# Editing a nanobody against topoisomerase II

The starting design was a 118-residue nanobody modelled against topoisomerase II from Gammaproteobacteria, possibly a single domain of it. Nothing here was measured: every structure and outcome is a prediction.

Target sequence: MKQFHFSISLTPQEFKLAYSGSVKHVIVLTDEGSRVQIPVMRLQPFLLPNGVFGRFRLIIDHNNKFVRLERL

Starting nanobody: EVQLVESGGGLVQPGGSLTLSCAASGSTSGIYMMAWYRQAPGKKRELVAGIYLRDEISYADSVKGRFTISRDNAKNSVYLQMNSLRAEDTAVYYCAVLVNITRADIHWGQGTLVTVSS

Predicted starting complex, target first:
């Protein structure tokens, strides 16, 4: 399994715009300097009244398929 | 198009201090993230510090308490104050800017060398 670490800082409005747009993902820059694409629906469980904020770990399998997203 | 200009690197003794600067110009409206990464010879690039919209800040564990990131929104500039420098901080430091979180609009500076040596 592969792991990626990064921060997310989205207001509720920014989350809504990403969710409702034609491109339903966000692109983040990881701690290693690589970019990863995260479907906005994977962030929805972490949405609070003030948005999605914090440190995250993305876990994918060796075929680059999503396994889980964890808030740290 | 975004252009990044880094400055402030150099040679410093262990325990010393340096301030790195990165100025962004061009299509800079709505910058989502400004960050410093570093890469030492033979090592992977790593995040040192990042600052997001609404001033959320993240630091690598190895630099917490020693480095401080800040920004000047009027100048579209980000700064890294590096204190208590150690030999392990020797690396090329890169400024990185993410303009739009839904597009791959990521820009990198050319890098500035920091050498910490007696």
């Amino acid at each position: 399994m592969k792991q990626f670490h990064f921060s997310i800082s989205l207001t509720p409005q920014e989350f809504k715009l990403a969710y409702s747009g034609s491109v339903k993902h966000v692109i983040v820059l990881t701690d290693e300097g690589s970019r990863v694409q995260i479907p906005v629906m994977r962030l929805q469980p972490f949405l609070l009244p003030n948005g999605v904020f914090g440190r995250f770990r993305l876990i994918i399998d060796h075929n680059n398929k999503f396994v889980r997203l964890e808030r740290l | 198009e975004v252009q990044l200009v880094e400055s402030g690197g150099g040679l410093v003794q262990p325990g010393g201090s340096l301030t790195l600067s990165c100025a962004a110009s061009g299509s800079t409206s709505g910058i989502y993230m400004m960050a410093w990464y570093r890469q030492a010879p033979g090592k992977k690039r790593e995040l040192v510090a990042g600052i997001y919209l609404r001033d959320e800040i993240s630091y690598a564990d190895s630099v917490k308490g020693r480095f401080t990131i800040s920004r000047d929104n009027a100048k579209n500039s980000v700064y890294l104050q590096m204190n208590s420098l150690r030999a392990e901080d020797t690396a090329v430091y890169y400024c990185a800017v993410l303009v739009n979180i839904t597009r791959a609009d990521i820009h990198w500076g050319q890098g500035t060398l920091v050498t910490v040596s007696s």

Residues are numbered sequentially along each chain, not by an antibody scheme.

The nanobody sat mainly against the target's strands. Tyr32 in CDR1 and Tyr52 and Glu56 in CDR2 gathered around target Ser9. In CDR3, Ile101 made a backbone hydrogen bond with target Ile27, and Ile106 lay against target Leu29 and Arg35. Framework residues Tyr37, Leu47 and Trp108 covered the target stretch from Leu29 to Gly33.

Each variant carried one binder edit and was compared with the incumbent, the best design up to that point. An edit was carried forward only if its variant ranked higher.

## Tyr32Leu

Tyr32Leu, in CDR1, weakened predicted binding relative to the starting design. The tyrosine had rested on target Ser9 and hydrogen-bonded to its backbone. Leucine's side chain cannot make that bond, which may explain the loss, although it could not be placed with confidence.

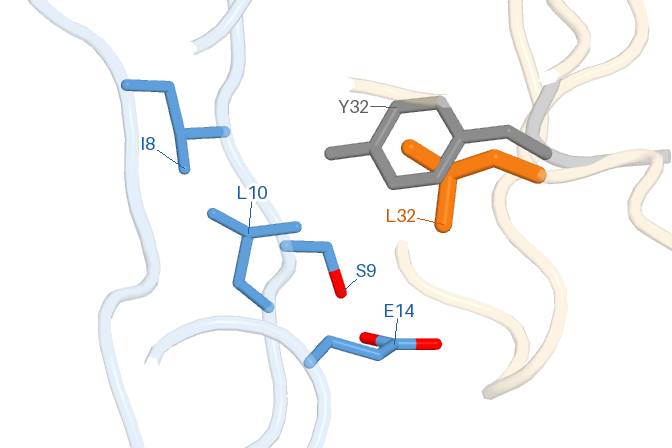
Tyr32Leu, with the old side chain in gray, the new one in orange, and target Ile8, Ser9, Leu10 and Glu14 in blue. Only one of the repeated predictions is pictured each time, with dashes for its possible hydrogen bonds; the text follows the consensus of the predictions, so the two can differ.

## Ala104Trp

Ala104Trp, in CDR3, made the nanobody a poorer predicted binder than the incumbent. Alanine had sat against target Arg35, and the tryptophan had no reliable modelled position. Its large ring system may be hard to accommodate where a methyl group fitted.

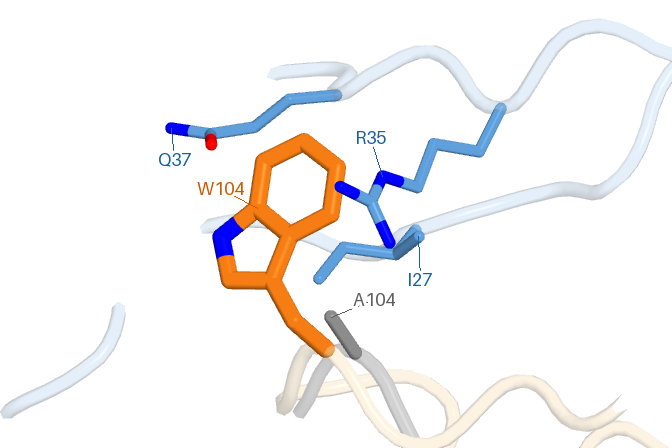
Ala104Trp beside target Ile27, Arg35 and Gln37.

## Tyr52Lys

With Tyr52Lys in CDR2, the binder was predicted to fall far short of the incumbent. The tyrosine had lain across target Ser7 and Ser9. Where lysine would settle was uncertain, but a flexible, charged chain is plausibly a poor substitute for a flat ring against a strand.

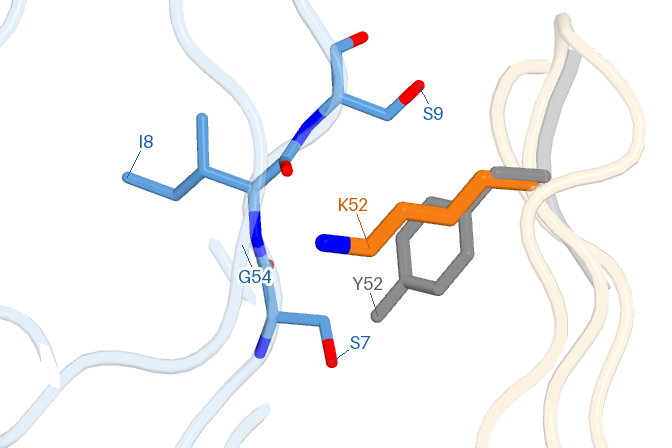
Tyr52Lys laid onto the earlier design's pose, with target Ser7, Ile8, Ser9 and Gly54.

## Thr102Ser

Once Thr102Ser was made in CDR3, the binder was expected to grip more loosely. Threonine had only grazed target Ala18, Val23, His25 and Ile27, and serine's placement was unclear. Losing a methyl group near this largely nonpolar patch may have mattered.

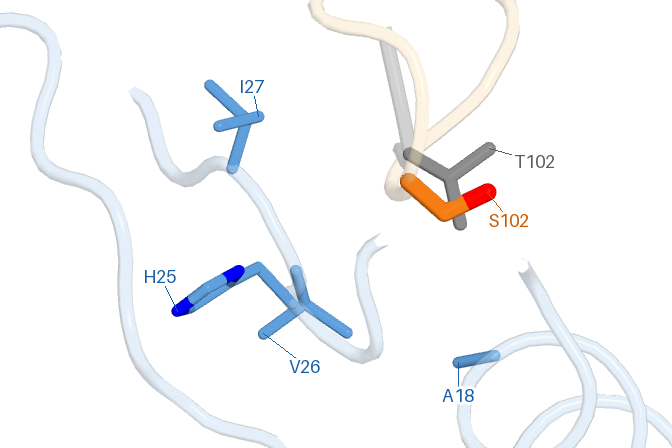
Thr102Ser near target Ala18, His25, Val26 and Ile27.

## Glu56Leu

As for Glu56Leu, in CDR2, predicted binding ended up far better, and this variant became the incumbent. Glutamate had hydrogen-bonded to target Ser9, whereas leucine packed against it. Partly burying a charge is costly, so nonpolar contact may have been worth more than that bond.

Elsewhere, binder Leu53 gained a backbone hydrogen bond to target Ser9, while binder Tyr52 lost its contact with that serine. Binder Met33 and Tyr37 picked up target Leu29 and Glu32, respectively.

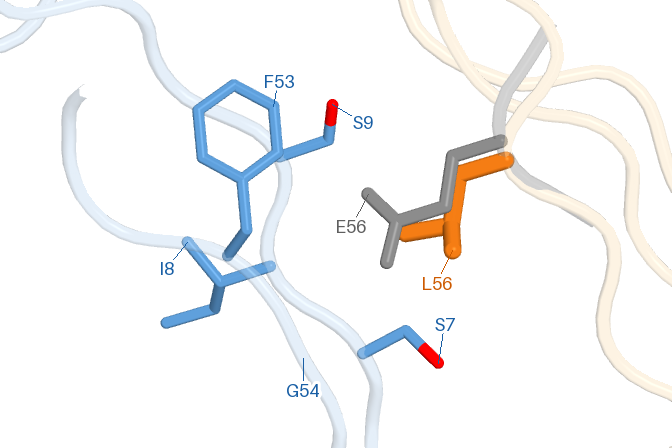
Glu56Leu with target Ser7, Ile8, Ser9, Phe53 and Gly54.

## Ile106Gly

Ile106Gly, in CDR3, sharply weakened computed binding. Isoleucine had covered target Leu29 and Arg35, while glycine offered just a backbone hydrogen bond to the arginine. Binder Thr102 gained a backbone bond to target His25, but binder Ile101 lost touch with target Val28. The new bonds apparently could not repay the lost packing.

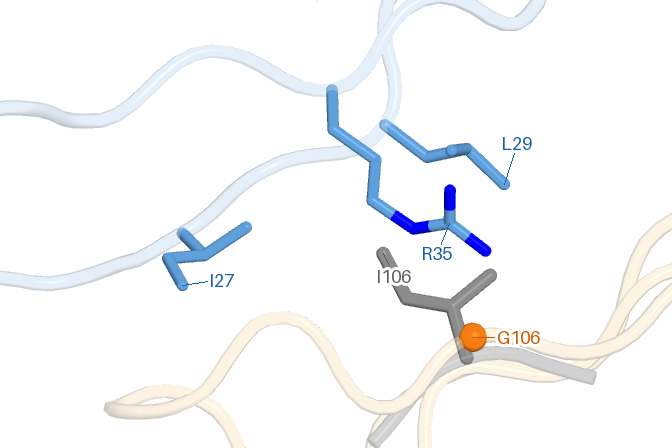
Ile106Gly beside target Ile27, Leu29 and Arg35.

## Leu98Phe

Leu98Phe, in CDR3, made the binder far inferior to the incumbent in the predictions. Leucine had only brushed target Ile27, Val28 and Leu29, and phenylalanine could not be positioned reliably. These contacts do not explain so large a drop.

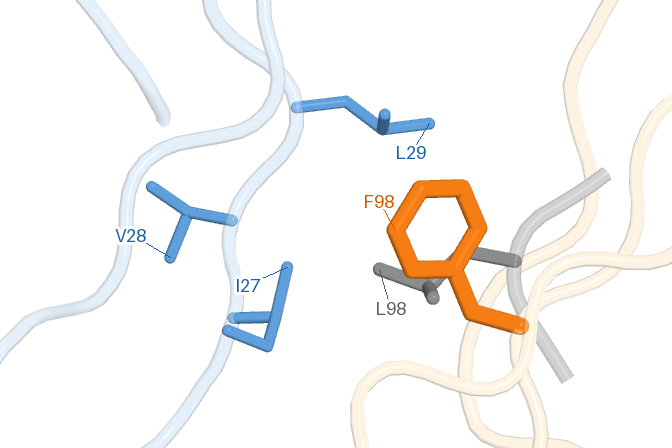
Leu98Phe near target Ile27, Val28 and Leu29.

## Ile101Leu

With Ile101Leu in CDR3, the binder was predicted to underperform the incumbent. Leucine kept the backbone bond with target Ile27 and the packing against target Leu10 and Val26, but lost target Val28. Isoleucine branches closer to the backbone, a shape that seemed to fit this hydrophobic spot better.

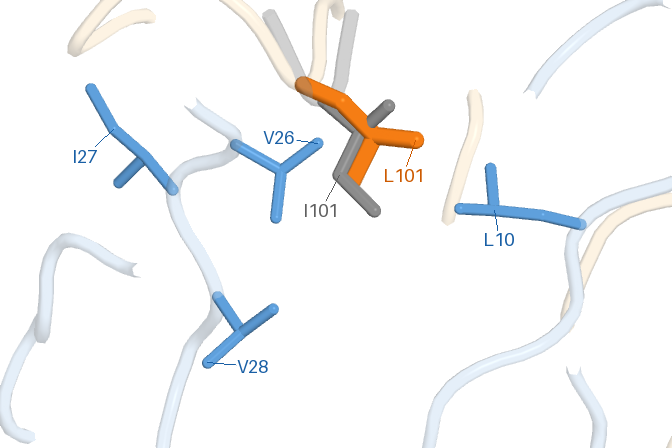
Ile101Leu among target Leu10, Val26, Ile27 and Val28.

## Arg54Ile

After Arg54Ile in CDR2, the modelled grip was looser than the incumbent's. Both side chains touched target Thr11 and Phe53, but only arginine could form the salt bridge with target Glu14, a likely source of the difference. Binder Leu53 also lost its backbone bond to target Ser9, while binder Tyr52 regained contact there.

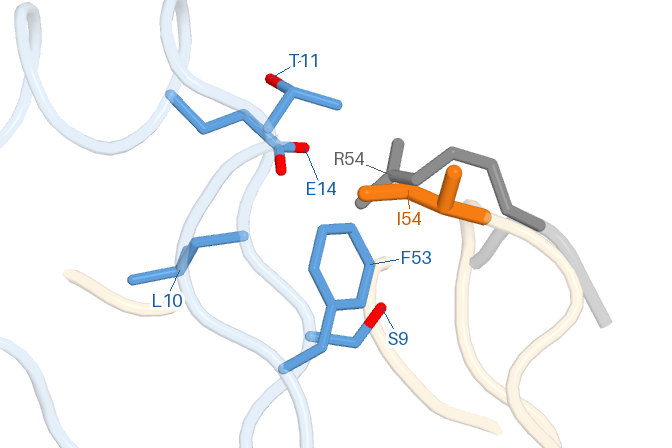
Arg54Ile with target Ser9, Leu10, Thr11, Glu14 and Phe53.

## Tyr32Leu alongside Leu56

When Tyr32Leu was made on the incumbent carrying Leu56, predicted binding ended up far worse. Here the tyrosine's one clear contact had been its hydrogen bond to the backbone of target Ser9. Leucine's position was again uncertain, but the repeated loss suggested that this bond mattered.

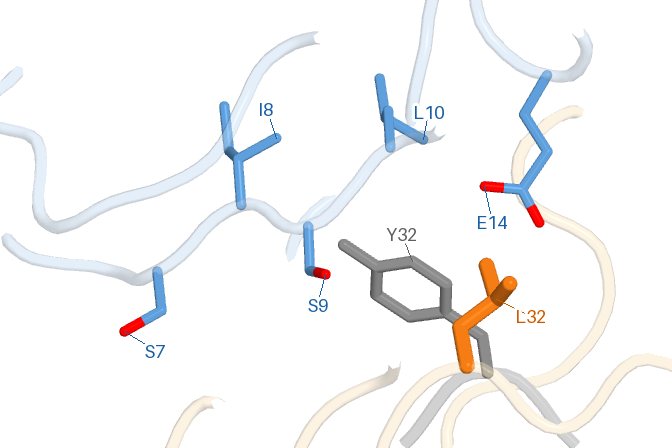
Tyr32Leu beside target Ser7, Ile8, Ser9, Leu10 and Glu14.

## Thr102Phe

Thr102Phe improved predicted binding and joined Leu56 in a new incumbent. Threonine had scarcely reached target Ala18 and His25, whereas phenylalanine settled against target Leu10, Ala18, Val23 and Val26. The ring probably filled a hydrophobic patch between helix and strands that threonine and serine were too small to cover. Binder Arg54 also gained a hydrogen bond to the backbone of target Asn50.

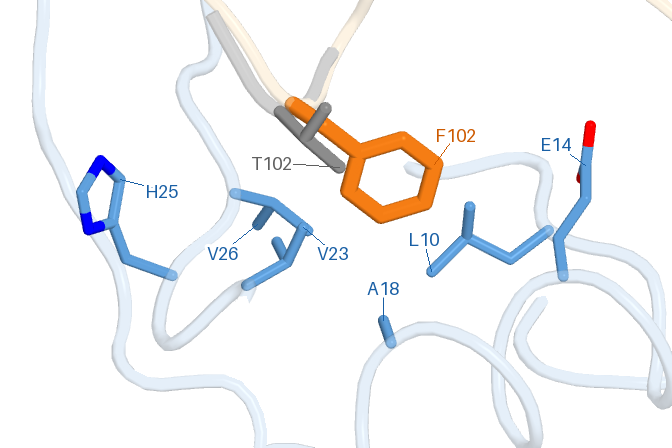
Thr102Phe among target Leu10, Glu14, Ala18, Val23, His25 and Val26.

## Phe102Gly

Phe102Gly made the nanobody a far poorer predicted binder than the incumbent. Glycine merely skimmed target Val23 and His25, giving up the ring's packing. Binder Ile101 lost target Leu10, and binder Arg45 and Arg54 lost hydrogen bonds to the backbones of target Gly33 and Asn50, respectively. The ring may therefore have steadied the wider interface.

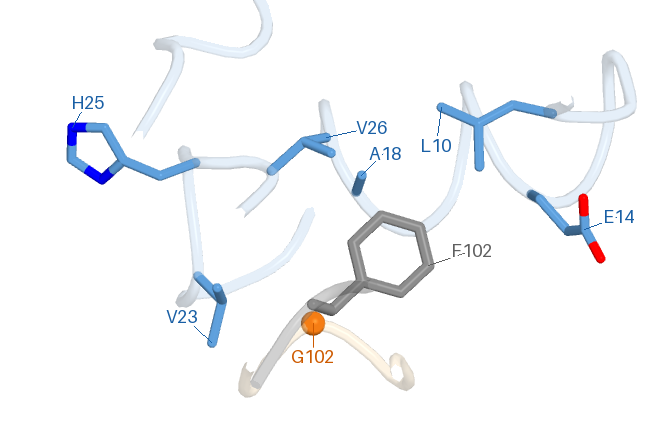
Phe102Gly with target Leu10, Glu14, Ala18, Val23, His25 and Val26.

## Tyr52Arg

With Tyr52Arg in place, computed binding trailed the incumbent's by a wide margin. The tyrosine had been resting on target Ser7, and arginine found no dependable pose. Together with the lysine result, this suggested that a long, positively charged chain cannot stand in for the ring.

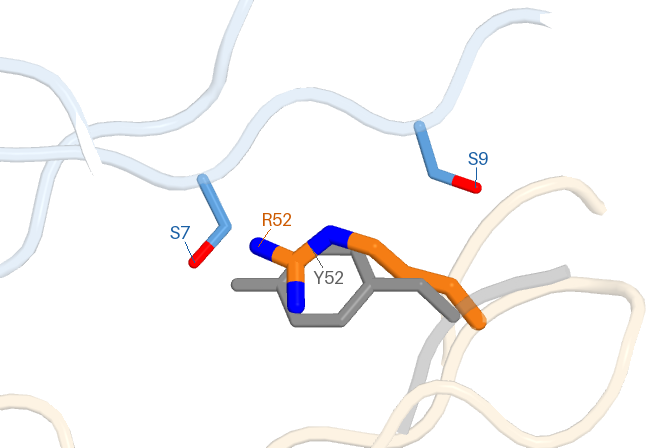
Tyr52Arg beside target Ser7 and Ser9.

## Tyr32Met

Once Tyr32Met was made, the binder was expected to hold on far more loosely. Methionine made only glancing contact with target Ser9 and Glu14 and, like leucine, lacked the hydroxyl to bond with the serine's backbone.

Binder Ile101 and Phe102 also lost target Val28 and Leu10, respectively. A new hydrogen bond from binder Arg54 to the backbone of target Leu10, and contact between binder Ala104 and target Ile27, apparently did not compensate.

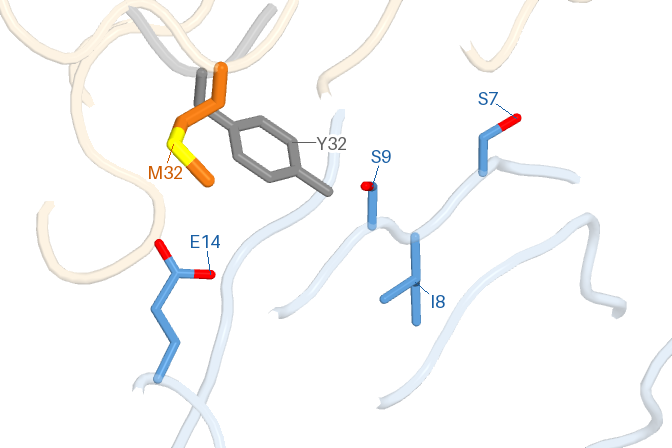
Tyr32Met near target Ser7, Ile8, Ser9 and Glu14.

## Ile101Tyr

As for Ile101Tyr, predicted binding came out worse. Tyrosine preserved the backbone bond with target Ile27 and the contacts with target Leu10 and Val26 but, like leucine, missed target Val28. Shape again seemed to count, even though binder Arg54 gained a hydrogen bond to the backbone of target Leu10.

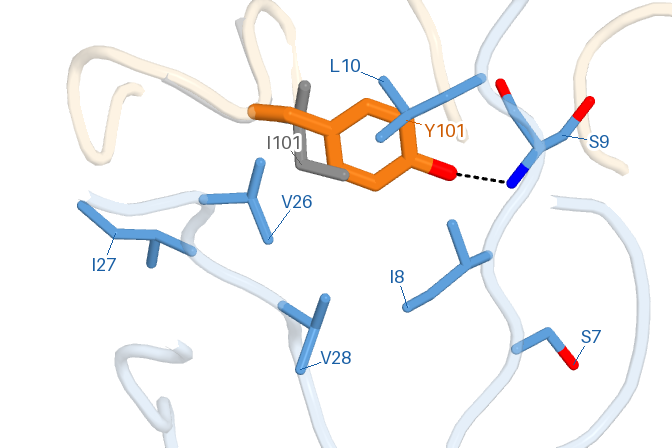
Ile101Tyr with target Ser7 through Leu10 and Val26 through Val28.

## Leu53Gly

Leu53Gly, in CDR2, strengthened predicted binding, and the variant became the incumbent. Leucine's backbone had hydrogen-bonded to target Ser9, which glycine hardly touched. Binder Tyr32 also stopped packing against that serine, and binder Arg54 lost its contacts with target Thr11 and Asn50. These losses do not explain the gain, though glycine's flexibility may have eased strain in the loop.

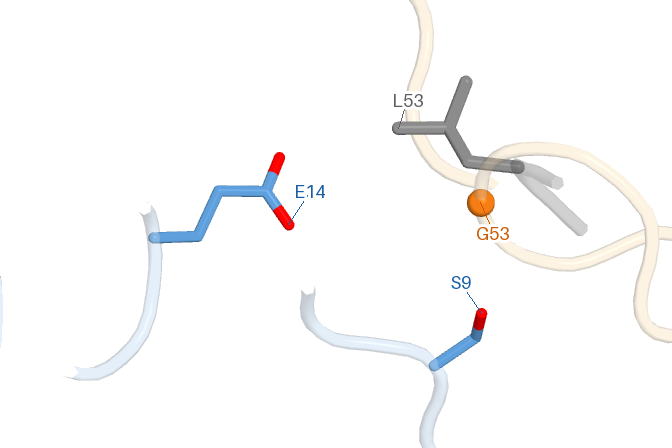
Leu53Gly beside target Ser9 and Glu14.

## Ile106Trp

Ile106Trp left the binder inferior to the incumbent in predicted binding. Tryptophan kept the contacts with target Leu29 and Arg35 and added target Ile27, but binder Tyr37 lost its packing against target Leu29. Since glycine had also fared poorly, a medium-sized hydrophobic side chain may best cover this site without disturbing the framework's contacts.

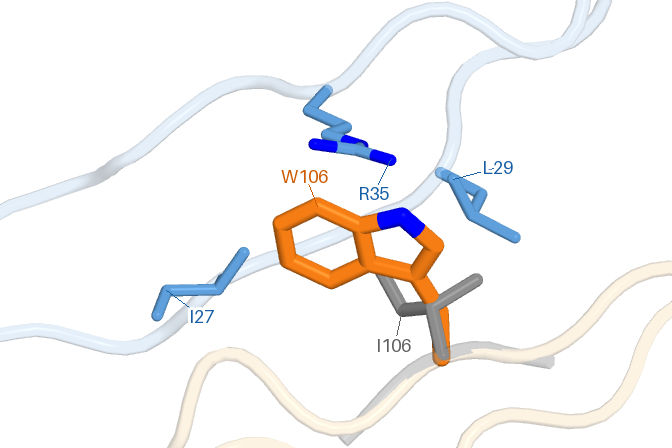
Ile106Trp beside target Ile27, Leu29 and Arg35.

## The resulting design

The best design overall combined Leu53Gly, Glu56Leu and Thr102Phe. It was predicted to bind far better than the starting nanobody, and its interface was modelled with confidence.

Final sequence: EVQLVESGGGLVQPGGSLTLSCAASGSTSGIYMMAWYRQAPGKKRELVAGIYGRDLISYADSVKGRFTISRDNAKNSVYLQMNSLRAEDTAVYYCAVLVNIFRADIHWGQGTLVTVSS

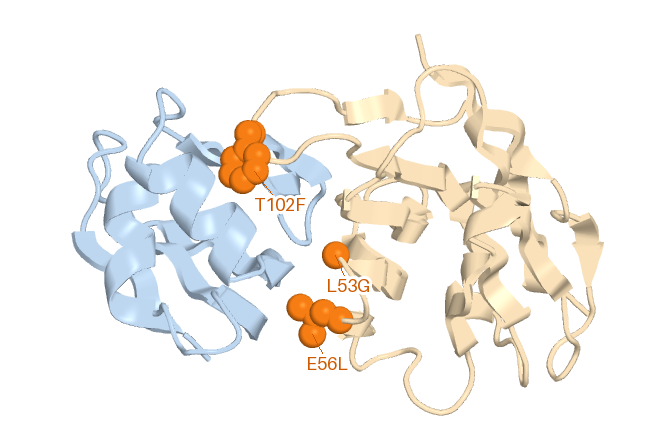
The whole final complex, with the target in pale blue, the binder in pale orange and the side chains that differ from the start as orange spheres.

## What this target wants from a binder

The predictions favored well-fitted hydrophobic side chains. At binder position 102, that meant phenylalanine, which finished against target Glu14, Ala18, Val23 and Val26. At 56, it meant leucine over glutamate, facing target Ser9 and Gly54. Isoleucine was preferred both at 101, against target Leu10, Val26 and Val28, and at 106, against target Leu29 and Arg35.

They also favored binder Tyr32 for its hydrogen bond to the backbone of target Ser9, binder Tyr52 against target Ser7, and glycine at binder position 53. Arginine beat isoleucine at 54, although its salt bridge was absent from the final model. Binder Met33 and framework residues Tyr37, Arg45, Leu47 and Trp108 held the target stretch from Leu29 to Gly33, but no variant tested them.

The predictions argued against stripping the side chains from binder positions 102 and 106, putting a positive charge at 52, trading Tyr32 for leucine or methionine, and adding bulky aromatics at 98, 101, 104 or 106.